# Reshaping a nanobody against SecB

The target was the preprotein translocase subunit SecB from Eubacteriales, or possibly one domain of it, and the binder was a nanobody of 125 residues.

Target sequence: MIDLEKTMVREIKYVNKLGDNATINLESSIKYDSNYNKKEQQSLGKVFLKVGDEDGKKDFYLSIEFHGVFHVDEDLEADVVSNETYKLLYPHLQAYVSSVTALSGIPPLRLPSFQ

Starting nanobody: QVQLQESGGGLVQAGGSLRLSCAASGGSFFLGTMGWFRQAPGKEREFVAASNWNGGSTYYADSVRGRFTISRDNAKNTVYLEMNSLKPEDTAVYYCAADRWFNTRGFQTTEDTFWGQGTQVTVSS

Backbone model:
């Protein structure tokens, strides 16, 4: 069994300079790092999200470092823990991104679901 | 260190089919994108197909769309390329590639992209 015990936003950068009637196609990228400590029965998952282009001249940019702490009470391989913890953590990132963008005054940004 | 192992290459007649496999091993890294590139003699390496981990995003070069199918088994960290209706111009060394990032535009290679050693596919007339 793998349980998500805690989530944390460790870093967020957000720039919205879009005009009121702007329409853009936002590109996003995601990286995931998983650090599994089998002895401690704990895993730390880190999701790095980038939307837009921080280094470009885009009028929209969102970057998030999002963490999850997991309890792992099974004898699992590291790659299994990495894949399963990502599945558990990603919906929380989706919810956070939707909320942050909606509260900033634009239609919510909806990251694609995995299935 | 991630290691990529290709298999399934070989010699086939035009119109035939081959299935390439590539398994990733050697770490706990999440591989956001896995895919295939190819290099024919005297040509630059070109993109063939990619699959993102997110369960449905696949990308194809125009030259292979409709003939090649990429699929991915995330539990095994393995990507497959089913190549149908093969033509002599598909002759190349096919390289498996993987990156820890995925994005919505397809496979954008970086200095951190992992590469396999390649497998030869030869399509005879």
């Amino acid at each position: 069994m793998i349980d998500l015990e805690k989530t944390m936003v460790r870093e967020i950068k957000y720039v919205n300079k879009l005009g009121d009637n702007a329409t853009i196609n936002l590109e996003s990228s995601i990286k995931y790092d998983s650090n599994y400590n089998k002895k401690e029965q704990q895993s730390l998952g880190k999701v790095f999200l980038k939307v837009g282009d921080e280094d470009g001249k885009k009028d929209f940019y969102l970057s998030i470092e999002f963490h999850g702490v997991f309890h792992v009470d099974e004898d699992l391989e590291a790659d299994v823990v990495s894949n399963e913890t990502y599945k558990l953590l990603y919906p929380h990132l989706q919810a956070y991104v939707s909320s942050v963008t909606a509260l900033s005054g634009i239609p919510p940004l909806r990251l694609p679901s995995f299935q | 260190q991630v290691q990529l192992q290709e298999s399934g290459g070989g010699l086939v007649q035009a119109g035939g089919s081959l299935r390439l496999s590539c398994a990733a091993s050697g770490g706990s890294f999440f591989l956001g994108t896995m895919g295939w590139f190819r290099q024919a003699p005297g040509k630059e390496r070109e993109f063939v197909a990619a699959s993102n981990w997110n369960g449905g995003s696949t990308y194809y070069a125009d030259s292979v769309r409709g003939r090649f199918t990429i699929s991915r088994d995330n539990a095994k960290n393995t990507v497959y390329l089913e190549m149908n209706s093969l033509k002599p111009e598909d002759t190349a060394v096919y390289y498996c590639a993987a990156d820890r990032w995925f994005n919505t535009r397809g496979f954008q290679t970086t200095e951190d992209t992992f590469w396999g050693q390649g497998t030869q596919v030869t399509v005879s007339s």

The site on SecB took in a strand running from L26 to D33, further strand residues F48 and K50, and a helical patch made of S82, N83, Y86 and K87. Loops contributed E54 and the tail from P112 to Q115. Numbering is sequential along each chain and follows no antibody scheme.

All structures and binding outcomes here were computed, with no affinity measurements behind them. Each round altered the best design so far, called the baseline, and was judged against it.

## CDR2 and CDR3 at the helix, tail and strand

Round 1 introduced N54F+F102M, and predicted binding became much stronger. The starting nanobody could not be placed reliably on SecB, whereas this one had a defined position. Its F54, in CDR2, lay against target Y86, F114 and Q115. Its M102, in CDR3, made a backbone-to-backbone hydrogen bond with target I30 and packed against I30 and F114.

An aromatic ring and a flexible nonpolar chain plausibly suited this largely hydrophobic surface, but they arrived together, so neither could take the credit alone. Both entered the baseline.

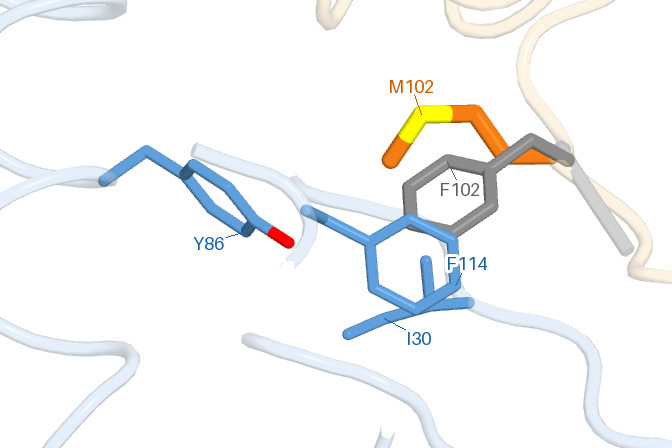
The F102M change near target I30, Y86 and F114, with the old side chain in gray, the new one in orange and target residues in blue. These views use one predicted model apiece and draw its polar contacts as dashes; the text counts only contacts that most of the models share.

In round 2, Q108R in CDR3 strengthened predicted binding. The glutamine had made no lasting contact with SecB, while the arginine formed a salt bridge with target E27. Binder R105 gave up its own bridge to E27 and hydrogen-bonded to the backbone of target L26. A long, positive side chain at 108 appeared well placed to meet the acid, and R108 was kept.

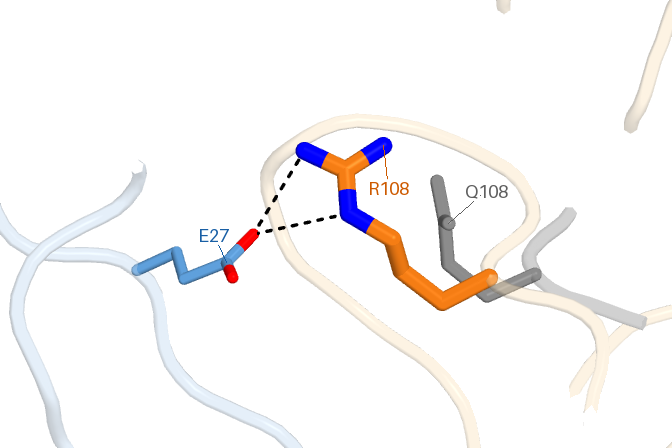
The Q108R change beside target E27.

Round 3 tried M102H, which made predicted binding much weaker. The histidine retained both the backbone hydrogen bond and the packing with target I30, and even added a hydrogen bond to target Y86, so the contacts alone did not explain the loss. A rigid, polar ring may have been harder to bury there than a pliable methionine. M102 stayed.

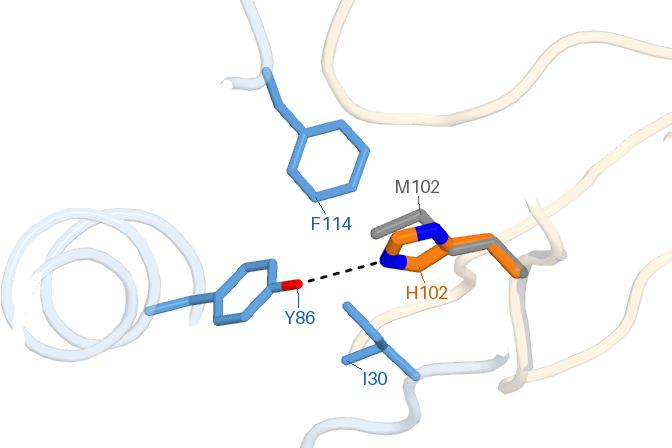
The M102H change among target I30, Y86 and F114.

With R108N in round 4, predicted binding was weaker. The short, neutral asparagine lost the salt bridge to target E27 and found no stable partner. Binder R105 went back to bridging E27, losing its hydrogen bond to the target L26 backbone and a salt bridge with target E54. That rearrangement apparently could not make up for the missing arginine, and the change was dropped.

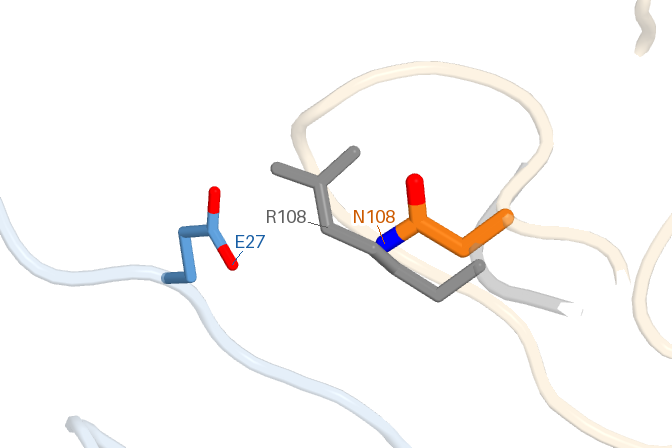
The R108N change beside target E27.

## The strand face and the helical patch

Round 5 made the CDR3 change W101E, and predicted binding was much weaker. The tryptophan had spread across target S29, I30, K31, F48 and K50, whereas the glutamate touched only S29, to which it also hydrogen-bonded. Binder N103 went from hydrogen bonding with S29 to packing on it, and binder R105 traded the target L26 backbone for a bridge to E27.

The target lysines might have seemed to invite an acid, yet the glutamate bridged to neither. Their long methylene stems, together with F48, more likely served as a bed for a broad ring. W101 was retained.

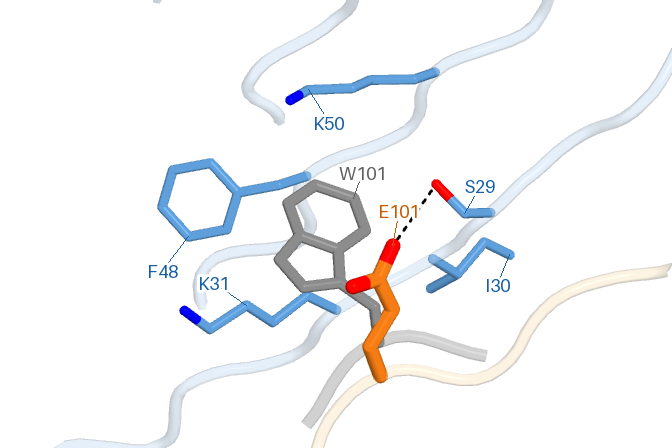
The W101E change with target S29, I30, K31, F48 and K50.

W101D, in round 6, also left predicted binding much weaker. Of the tryptophan's partners, the aspartate reached only target K31. Elsewhere, binder F54 came off target Y86, binder R100 stopped packing on K31, and binder N103 lost its hydrogen bond to target S29. New contacts from binder W53 to target F114 and from the binder N74 backbone to target N83 did not compensate. A small acid probably left too much of the strand face uncovered, and it was rejected.

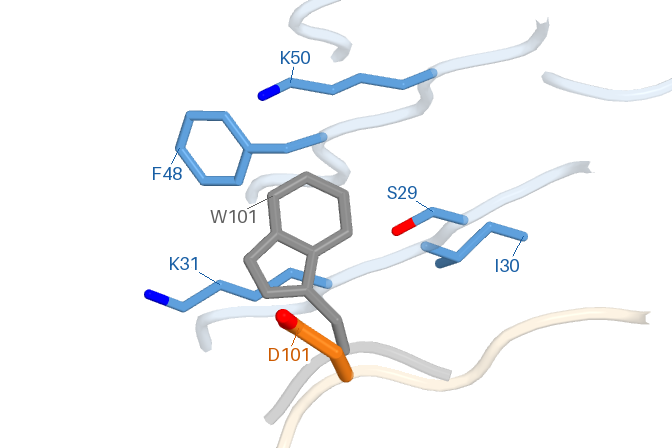
The W101D change with target S29, I30, K31, F48 and K50.

Round 7 combined F54I+W101E and gave much weaker predicted binding. In this comparison binder F54 rested on target Y86, Y90 and F114. The isoleucine kept those partners and added P112, while binder G55 gained a backbone hydrogen bond with target S113. Binder E101 was again confined to target S29. Since W101E had been very costly alone, it was the likely cause, and the effect of the isoleucine remained unresolved. Neither change was kept.

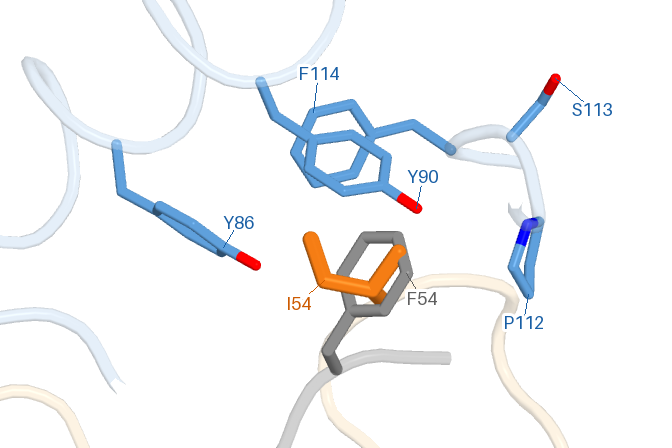
The F54I change with target Y86, Y90, P112, S113 and F114.

After F30P+W101Y in round 8, predicted binding was about the same. The tyrosine covered target S29, I30, K31, F48 and K50, just as the tryptophan had. In CDR1, F30 had packed on target Y32, and the proline only grazed Y32 and S82. Binder W53 picked up both of those residues, and binder F54 reached target K87.

This suggested that another large aromatic could serve at 101, although opposing effects of the two changes could not be excluded. The baseline stood.

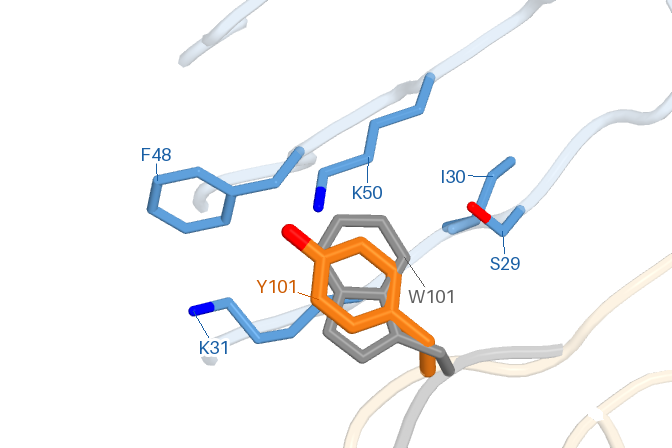
The W101Y change with target S29, I30, K31, F48 and K50.

## Around the target's E27, E54 and N83

R108H weakened predicted binding in round 9. The histidine still packed against target E27 and hydrogen-bonded to it, but the salt bridge was gone, as was the one between binder R105 and target E54. Histidine is mostly uncharged near neutral pH, so touching E27 seemed to be worth less than pairing with its charge. R108 remained.

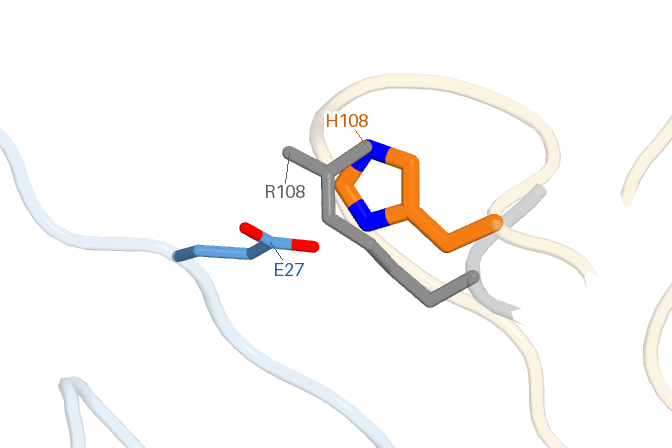
The R108H change beside target E27.

Round 10 brought W53K in CDR2, and predicted binding was stronger. The tryptophan had leaned on N83 and Y86 of the target helix, and the lysine instead hydrogen-bonded to N83. Its neighbors gained too: binder F54 packed on target K87, and binder G55 formed a backbone-to-backbone hydrogen bond with target Q115. In CDR3, M102 and T104 lost packing on target I30 and S28 respectively, and N103 exchanged its hydrogen bond to target S29 for packing.

Replacing the bulky ring with a slender, polar-tipped chain may have let CDR2 settle better against the helix and tail. K53 joined the baseline.

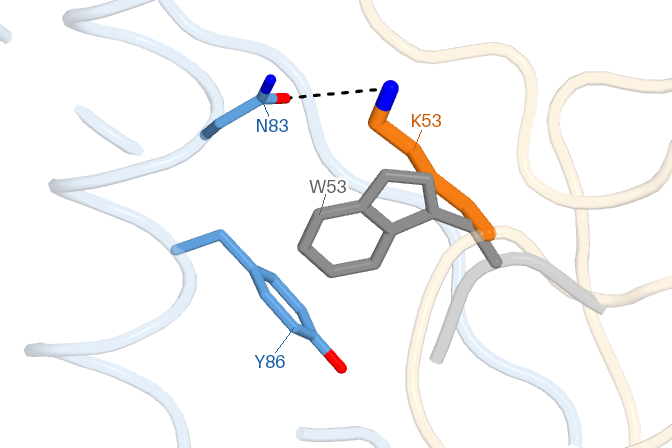
The W53K change beside target N83 and Y86.

Round 11 tested R105A in CDR3, with essentially no change in predicted binding. The alanine still packed on target E27 but could not keep the arginine's salt bridge to target E54. Binder R108 also lost a hydrogen bond to the E54 backbone, and binder M102 shifted its packing from target Y86 to I30. The links to E54 therefore seemed to add little, perhaps because they barely repaid the cost of shedding water. The change was not adopted.

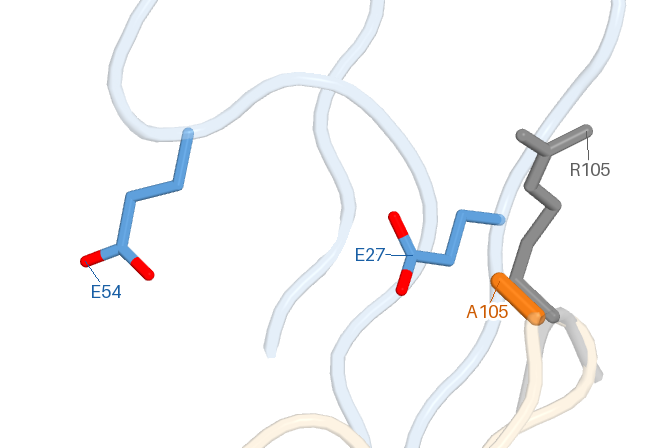
The R105A change with target E27 and E54.

Predicted binding held level with R108K in round 12. The lysine preserved the salt bridge to target E27, though it lacked the arginine's packing on that residue and its hydrogen bond to the target E54 backbone. Set beside glutamine, asparagine and histidine, this pointed to a positive charge within reach of E27 as the useful feature. The baseline kept its arginine.

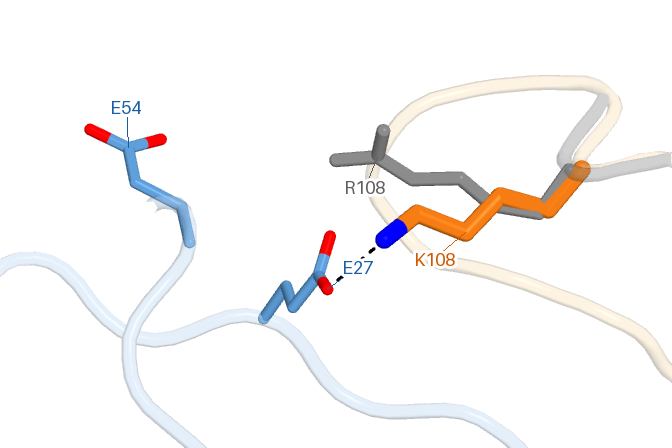
The R108K change with target E27 and E54.

## Along the three binding loops

In round 13, F54P made predicted binding much weaker. The phenylalanine had by then been packing on target N83, Y86, K87 and Q115, and the proline merely brushed Q115. Binder G55 lost its backbone hydrogen bond to Q115, although binder K53 now lay against that residue. Proline both removed a large surface and restricted the backbone, and either could have unseated CDR2. F54 was retained.

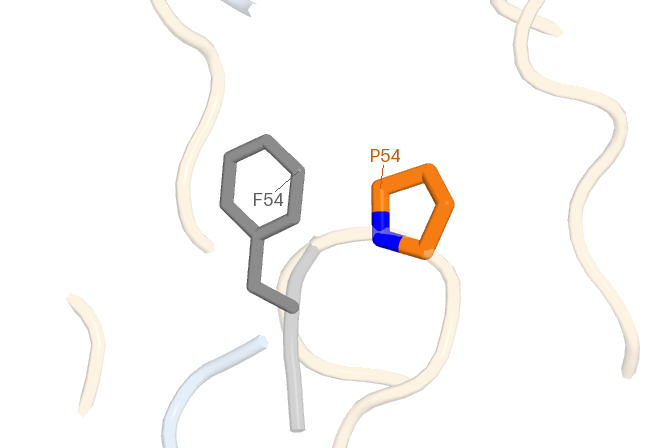
The F54P change, with the old binder laid onto the new pose and no target residue close enough to draw.

Round 14 placed N103W in CDR3, and predicted binding came out weaker. Like the asparagine, the tryptophan packed only on target S29, so its extra bulk found no new partner. Binder T104 regained packing on target S28, and binder M102 moved from target Y86 to I30. These shifts did not clearly account for the result, though the large ring may have strained the loop. N103 stayed.

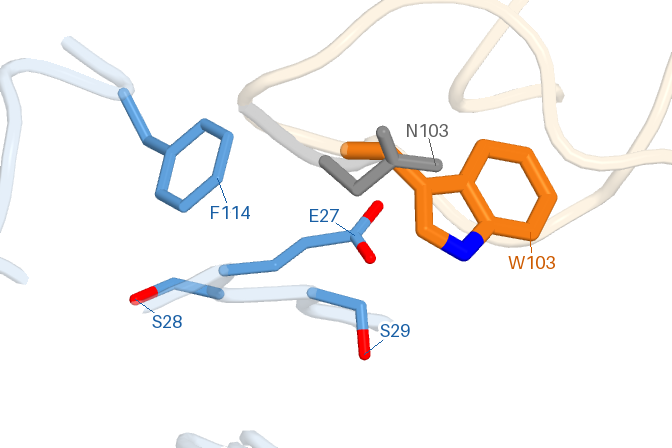
The N103W change with target E27, S28, S29 and F114.

R105K, in round 15, left predicted binding about where it was. The lysine reproduced the arginine's packing on target E27 and its salt bridge with target E54, and also packed on E54, while binder R108 lost its hydrogen bond to that residue's backbone. Since alanine had done as well, position 105 looked tolerant. The baseline was unchanged.

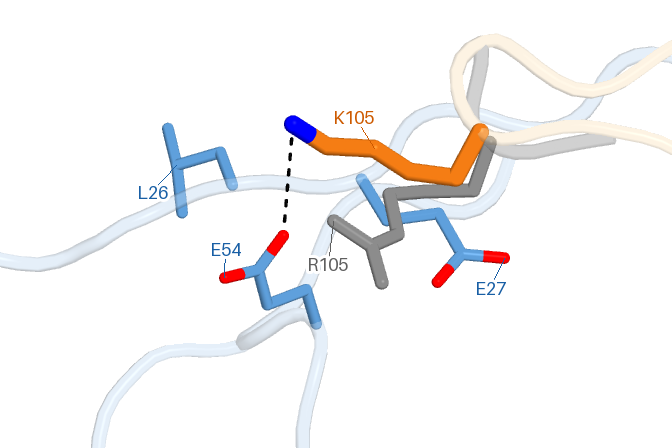
The R105K change with target L26, E27 and E54.

Round 16 tried F29Y in CDR1, which made no appreciable difference to predicted binding. Neither ring held a persistent contact with SecB, so the added hydroxyl presumably had nothing to engage. It was not carried forward.

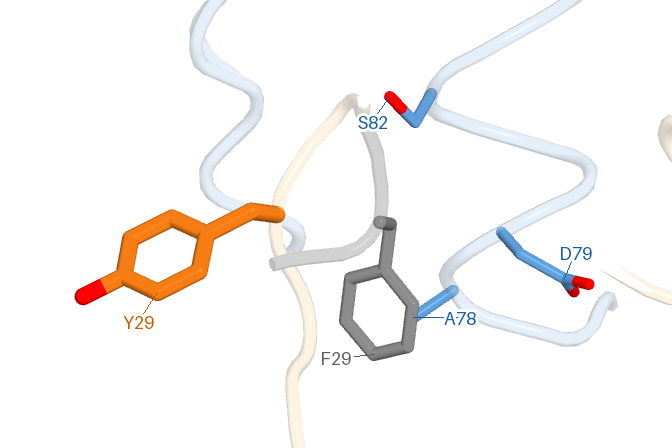
The F29Y change with target A78, D79 and S82.

With S28N+R105A in round 17, predicted binding again matched the baseline. Binder S28, in CDR1, had no regular partner, and the asparagine only skimmed target A78. The alanine behaved as before, staying on target E27 while the links from binder positions 105 and 108 to target E54 disappeared. This agreed with those links being dispensable, and neither change was taken up.

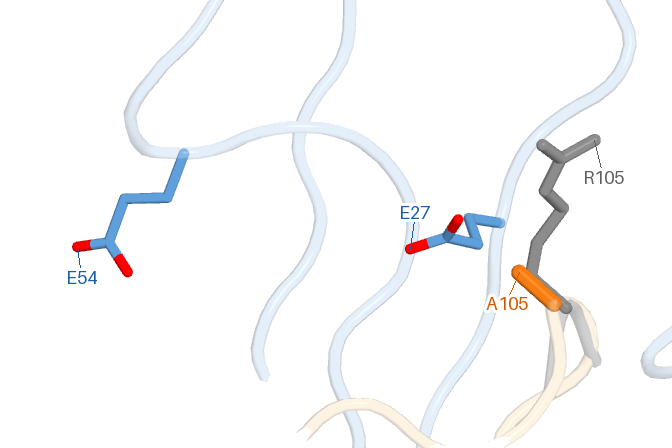
The R105A change with target E27 and E54.

## The whole interface

The best design was the baseline established in round 10, carrying W53K+N54F+F102M+Q108R. Its predicted binding was much stronger than that of the starting nanobody, and its interface was modelled with confidence.

Final nanobody: QVQLQESGGGLVQAGGSLRLSCAASGGSFFLGTMGWFRQAPGKEREFVAASNKFGGSTYYADSVRGRFTISRDNAKNTVYLEMNSLKPEDTAVYYCAADRWMNTRGFRTTEDTFWGQGTQVTVSS

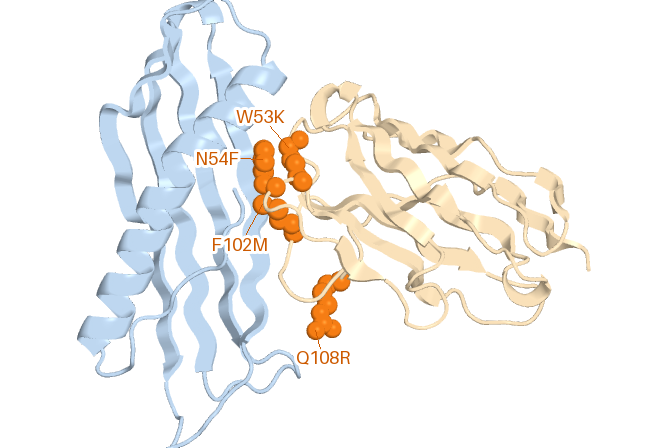
The final complex, with the target in pale blue, the binder in pale orange and the side chains that differ from the start as orange spheres.

Along the target strand, the predictions favored a CDR3 that paired backbone to backbone, binder M102 with target I30 and binder T104 with target S28. They favored a large aromatic at binder 101 to cover target S29 to K31, F48 and K50, either tryptophan or, on the evidence of a paired change, tyrosine. Flexible, nonpolar methionine suited 102, and arginine or lysine at 108 supplied a charge for target E27. Binder R100 also bridged to target D33, but its value was never tested.

At the helix and tail, they favored a substantial hydrophobic side chain at binder 54, with phenylalanine best supported, and lysine over tryptophan at 53, alongside a backbone bond from binder G55 to target Q115. Binder positions 28, 29 and 105 tolerated what was tried. The changes to avoid, by these predictions, were acids at 101, histidine at 102 and proline at 54, and less severely a neutral residue at 108 or tryptophan at 103.